The target is a DUF91 domain-containing protein from Archaea.

Target sequence: MSIISDVLANRLTLLQSINSTLSFEGDTMDTPIGTRALIRVLDNGELIALEFIEPEGMWSESDVLEEYAETVEEGINTTIIVSENEKDKIREEFGQDSIIKIISYDEIGSSLQYIS

Starting nanobody, numbered sequentially along the chain: QVQLQESGGGLVQAGGSLRLSCAASGHTYRIKSMGWFRQAPGKEREFVGAIRWITLITSYADSVKDRFTISRDNAKNTVYLEMNNLKPEDTAVYYCAARTNAKYKEFLEENFGYWGQGTQVTVSS

Predicted starting complex, target first:
């Protein structure tokens, strides 16, 4: 069992427990440098938010950074979930961009930026 | 590295419907978009529509807008092209294609690096 799988399961369980009107769909992608996970948040079939769960080092891959940029350009509320060790570095990379939220694996139980 | 296989082509009457499937295998983590293109006899291959892999947002050529729908099955690496109200001019070989680089916003044929072998759709009047 990987930490990414555990984070995905725990985050899905929390999101489903606090909101009964949105749909939450988990997905995983195996890559040569680790497994990525994501949660699609749907409101009546429409994607309103996306949560990326990234193994160490993944966020800095150029094609992954381009994915984040593309998601923001489409107007999707975007959260990136990384290890505590990487949180400060990725925040520096994105600067003070308030559109993308950065949280750590330890923070998945309390961070609910798009549910209100 | 990415392999694509179309299925679901065939003969259908004008006004009918058909659903094509494109199954992706191999290094599917590299896919950023999947697109459908078609080529009628004696014509250049043309864009039909595409779906972004992560967001599932779709785009369509004007000629098929409101008649064709692209969707993705999250549990499978499969994309569908649902074609409704088919016309004889929709007769073509339909190809699915994958783009593995997100830096190109336009769905130009040259930006798609992986292609299926094609499936024939024939619409009779």
């Amino acid at each position: 069992m990987s930490i990414i799988s555990d984070v995905l399961a725990n985050r899905l369980t929390l999101l489903q427990s606090i909101n009964s009107t949105l749909s939450f769909e988990g997905d995983t992608m195996d890559t040569p440098i680790g497994t990525r996970a994501l949660i699609r948040v749907l409101d009546n079939g429409e994607l309103i938010a996306l949560e990326f769960i990234e193994p160490e080092g993944m966020w800095s891959e150029s094609d992954v950074l381009e994915e984040y940029a593309e998601t923001v350009e489409e107007g999707i509320n975007t959260t990136i979930i990384v290890s505590e060790n990487e949180k400060d570095k990725i925040r520096e990379e994105f600067g003070q961009d308030s559109i993308i939220k950065i949280i750590s694996y330890d923070e998945i139980g309390s961070s609910l930026q798009y549910i209100s | 590295q990415v392999q694509l296989q179309e299925s679901g082509g065939g003969l259908v009457q004008a006004g009918g419907s058909l659903r094509l499937s494109c199954a992706a295998s191999g290094h599917t983590y590299r896919i950023k978009s999947m697109g459908w293109f078609r080529q009628a006899p004696g014509k250049e291959r043309e864009f039909v529509g595409a779906i972004r892999w992560i967001t599932l947002i779709t785009s369509y050529a004007d000629s098929v807008k409101d008649r064709f729908t692209i969707s993705r099955d999250n549990a499978k690496n499969t994309v569908y092209l649902e074609m409704n109200n088919l016309k004889p001019e929709d007769t073509a070989v339909y190809y699915c294609a994958a783009r593995t680089n997100a830096k190109y916003k336009e769905f130009l044929e040259e930006n798609f690096g992986y292609w299926g072998q094609g499936t024939q759709v024939t619409v009779s009047s």

Nothing was measured in a laboratory; every structure and outcome here was computed.

Trial 1 modified the binder through Y29N and K32Y in CDR1, and its predicted affinity fell sharply. Y29 had rested against the target's D30, T31 and P32, while K32 had formed salt bridges with the target's D63 and E67. The variant could not be placed reliably on the target. Losing a broad ring, a complementary charge or both may have been responsible.

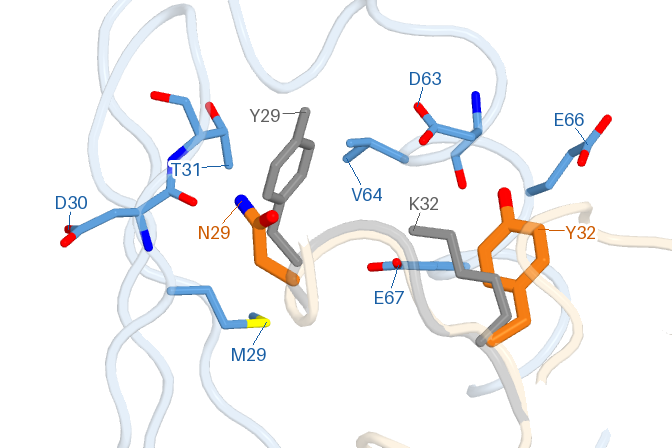
K32Y and Y29N laid onto the earlier pose near target D30, T31, D63 and E67, with old side chains gray, new ones orange and target residues blue. Dashes in these pictures mark polar contacts in a single prediction; the text follows the consensus of the predictions, so the two can differ.

Trial 2 assessed I57V in CDR2 and A102V in CDR3; the binder was predicted to perform like the incumbent, still the starting design. The shorter V57 only grazed the target's E74, whereas V102 added the target's E70 to alanine's contact with E66. The binder's I54 also lost touch with target L50. Small gains and losses may have cancelled, and neither mutation was kept.

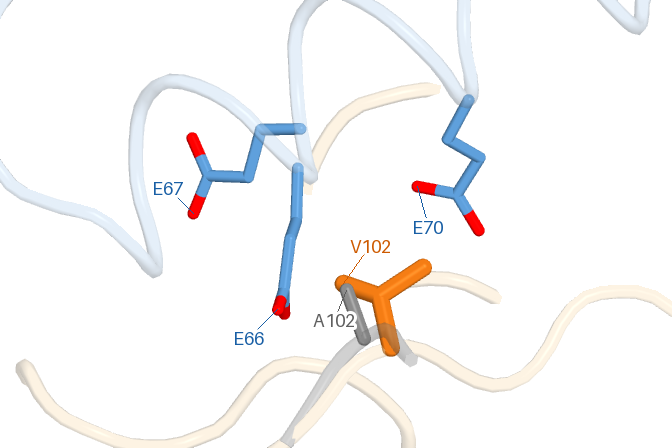
A102V beside target E66, E67 and E70.

Applied to the incumbent in trial 3, I54V and T55I in CDR2 favored binding in the prediction. V54 kept the backbone hydrogen bond to target R40 and the contacts with L50 and F52, giving up M29 and L38 while reaching E67. At binder position 55, threonine had touched target L47 and T71; isoleucine lay against E70, E74 and I76. Its larger nonpolar surface plausibly suited I76 and the carbon stems of the glutamates, although the two mutations were not separated. Both entered the incumbent.

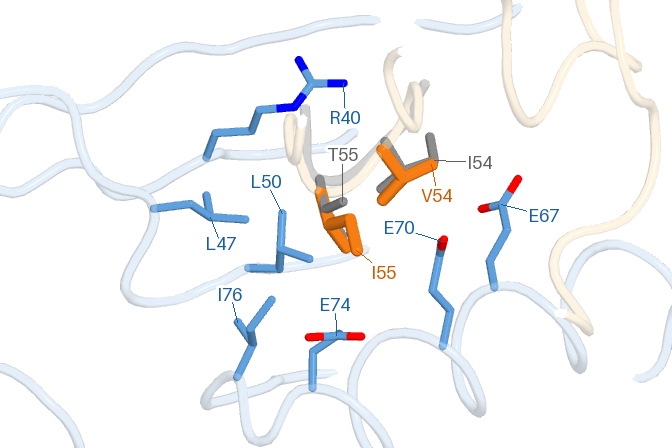
I54V and T55I among target R40, L47, L50, E67, E70, E74 and I76.

Trial 4 introduced R52L in CDR2 and K105G in CDR3, and predicted affinity dropped steeply. R52 had formed salt bridges with the target's E70 and E74, and K105 had touched E73 and paired with E74. No dependable arrangement of the complex emerged, probably because two positive charges had been stripped from a surface facing an acidic helix.

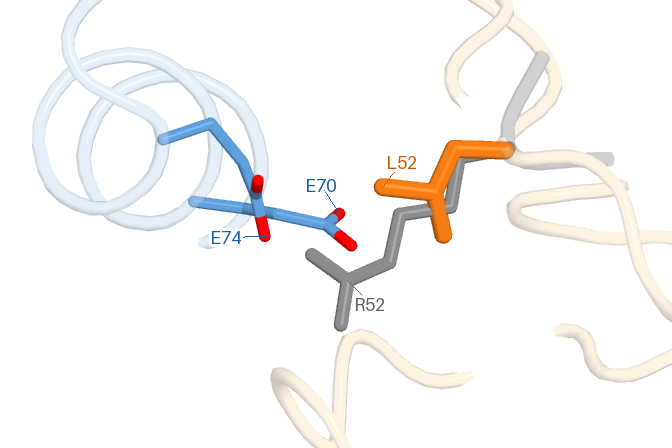
R52L beside target E70 and E74.

Trial 5 tested Y29T, R52F and N101F; the binder was predicted to underperform the incumbent by a wide margin. Its position on the target became uncertain. N101, in CDR3, had only brushed target E66, so the likelier costs were the ring lying on target residues 30 to 32 and the arginine's salt bridges, which phenylalanine cannot form.

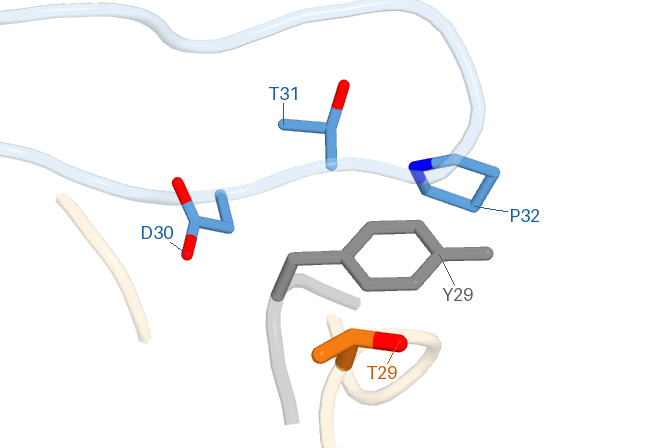
Y29T beside target D30, T31 and P32.

In trial 6, Y29F with N101D disfavored modelled binding. F29 retained the target's T31 and P32 but lost D30, and D101 made no lasting contact. Binder Y104 reached target E70, but K32 lost its salt bridge to target D63, and A102 its backbone hydrogen bond to E66. The missing tyrosine hydroxyl could have mattered, as could a new negative charge near an acidic helix.

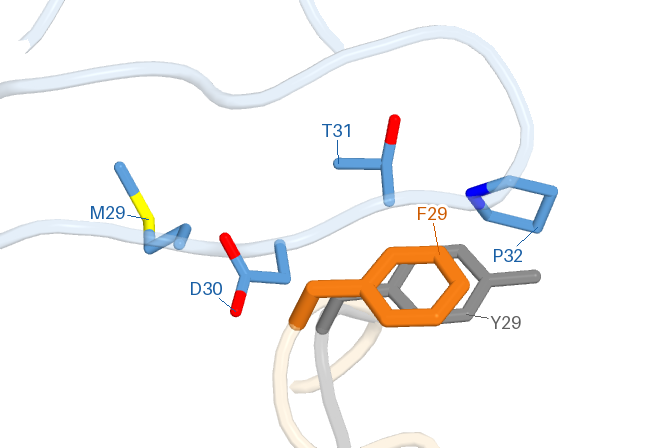
Y29F beside target M29, D30, T31 and P32.

Trial 7 altered the binder through Y29R, I55A and K105L, and computed affinity fell greatly. No trustworthy bound structure resulted. Three interactions had been disturbed at once: the ring against target P32, the isoleucine against E70, E74 and I76, and the lysine's salt bridge to E74. Their separate costs could not be read.

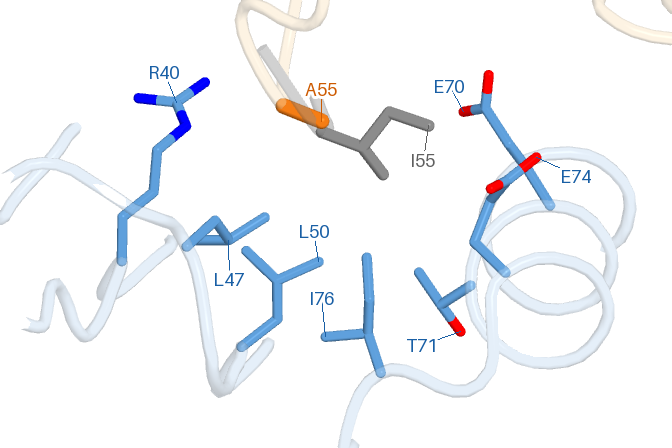
I55A laid onto the earlier pose near target L47, E70, E74 and I76.

Trial 8 assessed R52L and I57L; the binder underperformed the incumbent in the prediction. L52 no longer engaged the target, L57 only skimmed target E74, and binder I55 lost E70. New contacts from binder A102 to target E67 and from Y104 to E70, including a backbone hydrogen bond, did not compensate. Since weakening the contact at position 57 had been tolerated in trial 2, the lost arginine salt bridges were the likelier cause.

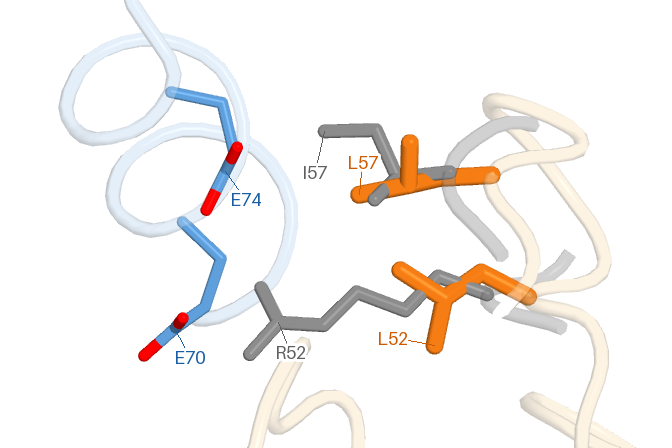
R52L and I57L beside target E70 and E74.

In trial 9, I57V together with the CDR3 mutations T100Y and K103R was predicted to be binding-neutral. R103 met the target's E66 and A69 and formed a salt bridge with E73, where lysine had only grazed E66. Y100, replacing a residue with no stable contact, just reached E66. However, V57 loosened its hold on target E74, and binder A102 lost its backbone hydrogen bond. An added salt bridge thus did not guarantee a net gain, and the incumbent stayed.

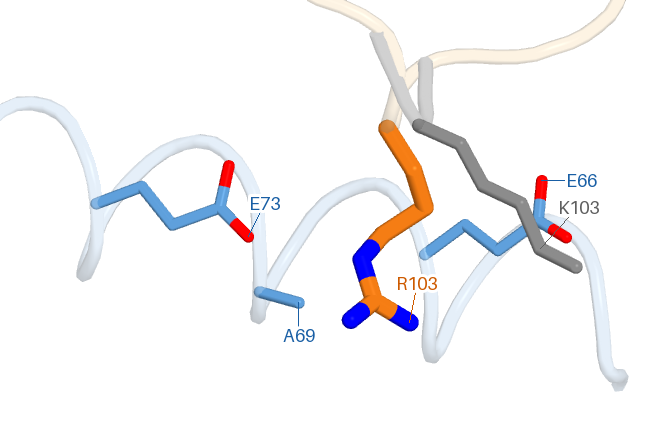
K103R beside target E66, A69 and E73.

Trial 10 changed the binder through Y29N, I55P and N101L, and its expected affinity declined sharply. The complex could not be modelled with confidence. Besides removing the ring from target residues 30 to 32, the variant replaced the isoleucine beside target I76 with proline, which has less reach and may have distorted CDR2.

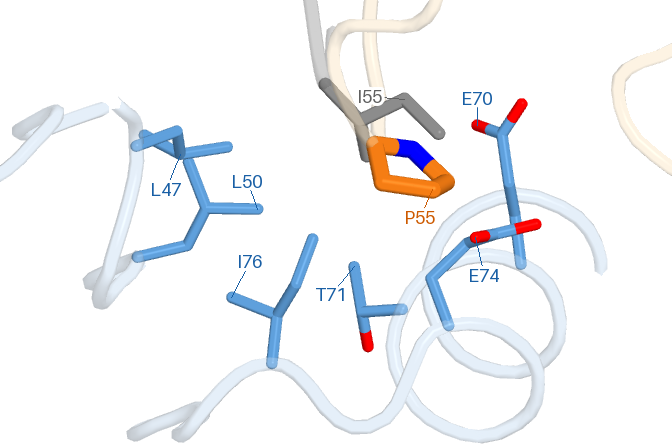
I55P laid onto the earlier pose near target L47, E70, E74 and I76.

Trial 11 examined I57K and A102L; the binder was predicted to outperform the incumbent. K57 turned a simple contact with the target's E74 into a salt bridge. L102 preserved the backbone hydrogen bond to target E66 and the contacts with E66 and E70, and extended to E67. Glutamate offers both a charged tip and a nonpolar stem, and this pair appeared to use both, though the credit could not be divided. Both mutations were carried forward.

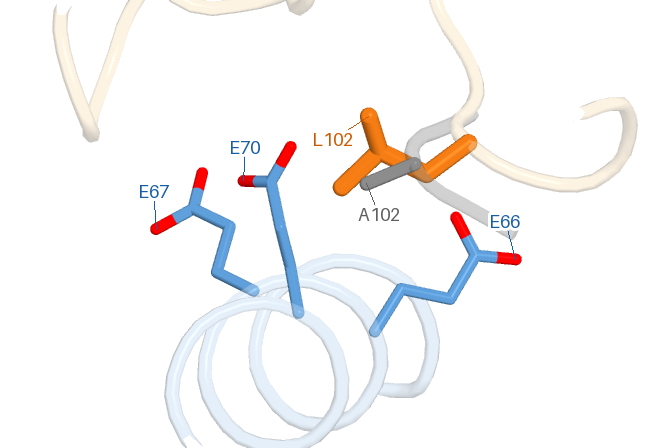
A102L beside target E66, E67 and E70.

Applied in trial 12, I55Y and L56Y in CDR2 strongly disfavored predicted binding. Y55 gained the target's L47 and L50 and a hydrogen bond to E70, but lost E74. Y56 rested on target R40 as leucine had. Binder Y29 and K32 picked up contacts with target M29 and D63, respectively, while W53 lost its backbone hydrogen bond to R40. The bulky rings may have displaced the loop despite the added contacts.

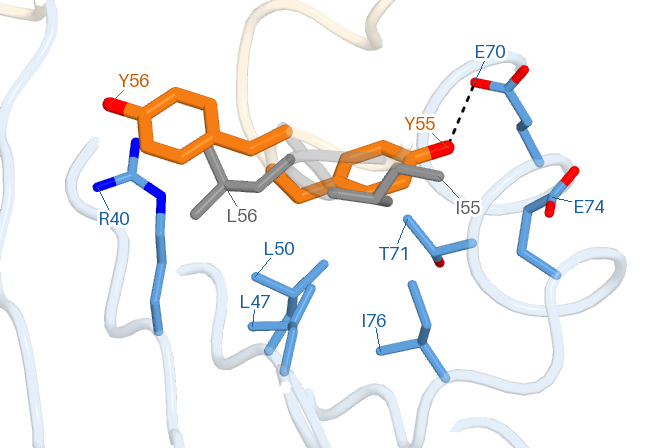
I55Y and L56Y among target R40, L47, L50, E70, E74 and I76.

Trial 13 modified the binder through R52K and I55Y, and modelled affinity fell steeply. Y55 made the same contacts as in the previous trial. K52 paired with target E70 alone, whereas arginine's broader charged group had also reached E74. Both mutations therefore withdrew from E74, a plausible cost that was not offset when binder K32 escaped the like charge of target R36.

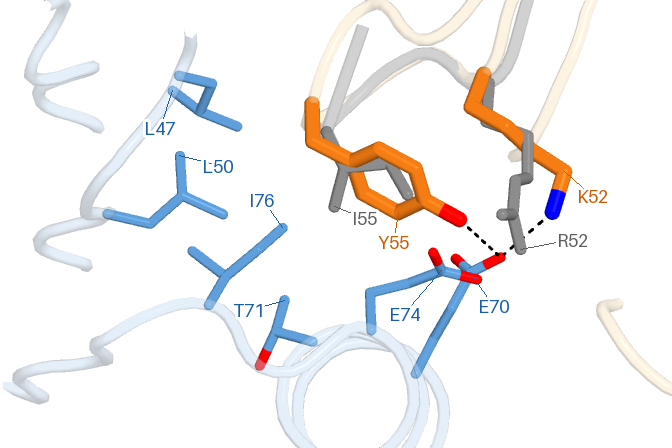
I55Y and R52K near target L47, L50, E70, E74 and I76.

Trial 14 assessed N101S, E106D and N111H in CDR3; the binder outperformed the incumbent in the prediction. S101 grazed target E66 as asparagine had, and binder positions 106 and 111 had no persistent contact before or after. Elsewhere, I55 gained target L47, and K32 was no longer close to target R36. The mutated residues' own contacts did not explain the gain, which may have been indirect. All three were kept.

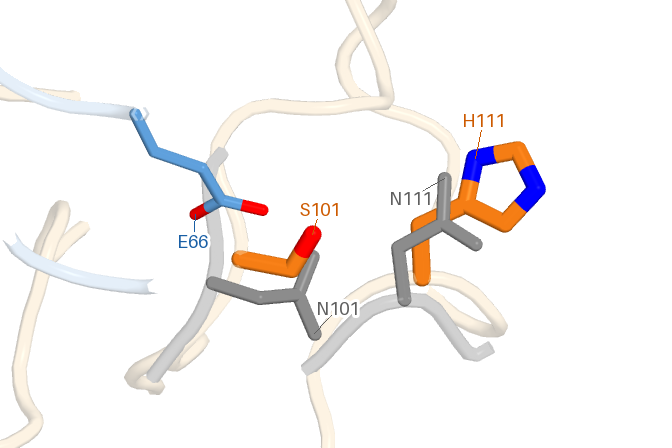
N101S and N111H, with target E66.

In trial 15, L56F with K57R disfavored computed binding. F56 still leaned on the target's R40, and R57 retained the salt bridge to E74 while adding side-chain contact with it. No contact was lost that would explain the decline, although both side chains were bulkier and may have fitted less well.

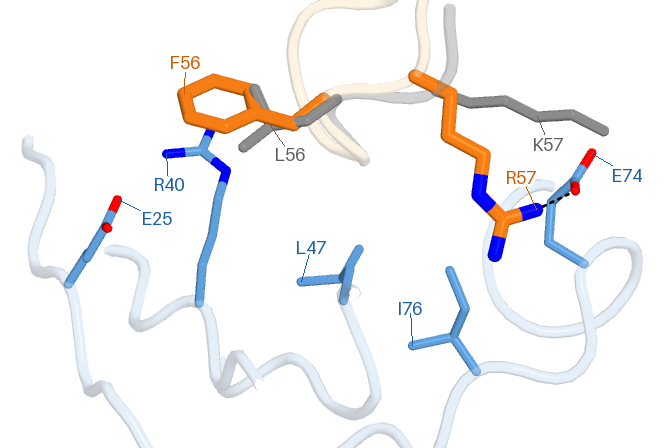
K57R and L56F near target E25, R40, L47, E74 and I76.

Trial 16 introduced Y29W and I55F, and predicted affinity dropped greatly. W29 exchanged the target's D30 for M29 while keeping T31 and P32. F55 gained target L50 and T71 but lost I76, and binder K105 acquired a salt bridge to E70. As with tyrosine, a ring at position 55 accompanied a large loss, suggesting that shape mattered there beyond hydrophobicity, though W29 may have contributed.

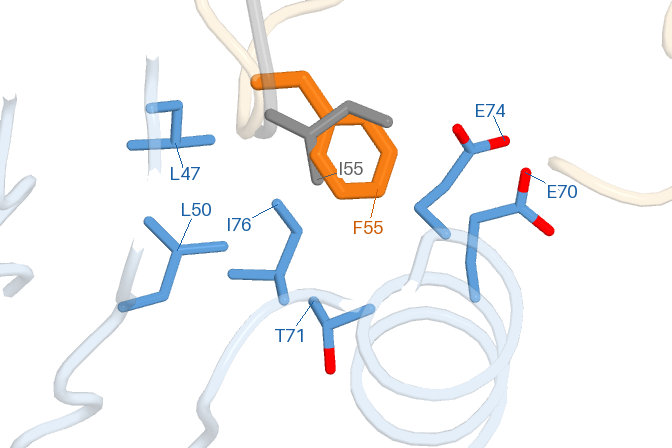
I55F among target L47, L50, E70, T71, E74 and I76.

Trial 17 tested R52H, I55D and K57R; the binder was predicted to fall far short of the incumbent. No credible placement on the target was found. Histidine, shorter and mostly uncharged, was unlikely to reproduce the salt bridges of R52, and aspartate put a negative charge where isoleucine had touched target L47, I76, E70 and E74. Repulsion from those glutamates was a reasonable suspect, even with position 57 still positive.

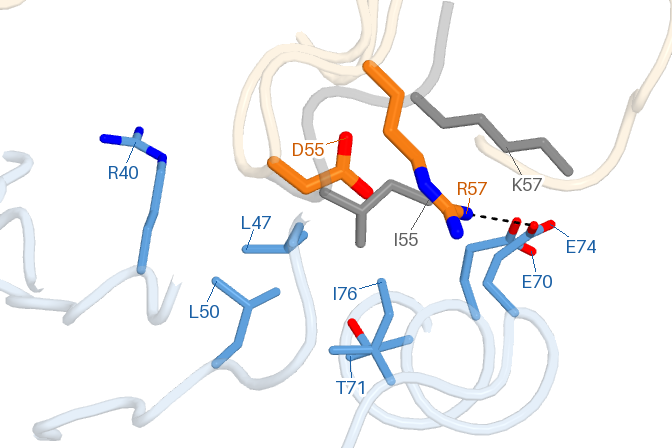
I55D and K57R near target L47, E70, E74 and I76.

Applied in trial 18, K57Y, S101L and L102I disfavored binding in the prediction. Y57 touched the target's E74 without a salt bridge, and L101, like serine, only brushed E66. I102 contacted target E66, E67 and E70 but lacked leucine's backbone hydrogen bond, and binder I55 lost E74. The two missing polar interactions probably contributed.

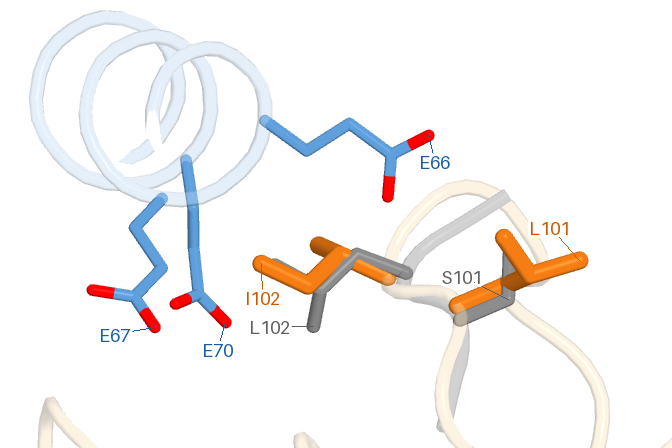
L102I and S101L near target E66, E67 and E70.

The best design overall was the incumbent from trial 14, carrying I54V, T55I, I57K, N101S, A102L, E106D and N111H. It had a confidently modelled interface and was predicted to bind far better than the starting nanobody.

Final sequence: QVQLQESGGGLVQAGGSLRLSCAASGHTYRIKSMGWFRQAPGKEREFVGAIRWVILKTSYADSVKDRFTISRDNAKNTVYLEMNNLKPEDTAVYYCAARTSLKYKDFLEEHFGYWGQGTQVTVSS

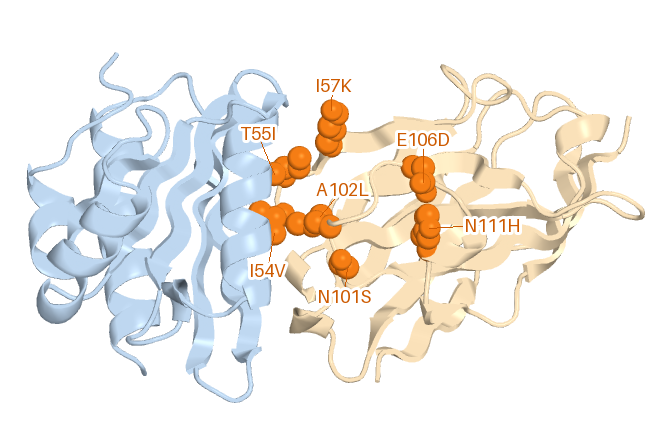
The final complex, with the target pale blue, the binder pale orange and side chains that differ from the start as orange spheres.

Because mutations always came in groups, preferences at single positions remained inferences. Above all, the predictions favored positive charges facing the target's acidic helix: binder K32 against D63 and E67, R52 against E70 and E74, K57 against E74, and K105 against E73. Between these charges they favored medium-sized aliphatic side chains, with V54 against target F52 and E67, I55 against L47, I76 and the glutamates, and L102 against E66 and E70. Binder L56 lay on target R40, and Y29 covered target D30, T31 and P32. The best design also held backbone hydrogen bonds from W53 and V54 to target R40, and from L102 to E66.

The predictions argued against replacing the binder's Y29 or R52, even with close relatives, and against removing the charge at 32 or 105. They also disfavored variants with alanine, proline, aspartate or a ring at 55, a ring at 56, or a bulkier substitute for K57. Additional contacts were not enough on their own: the favored designs kept the main salt bridges and backbone hydrogen bonds and fitted compact nonpolar side chains between them.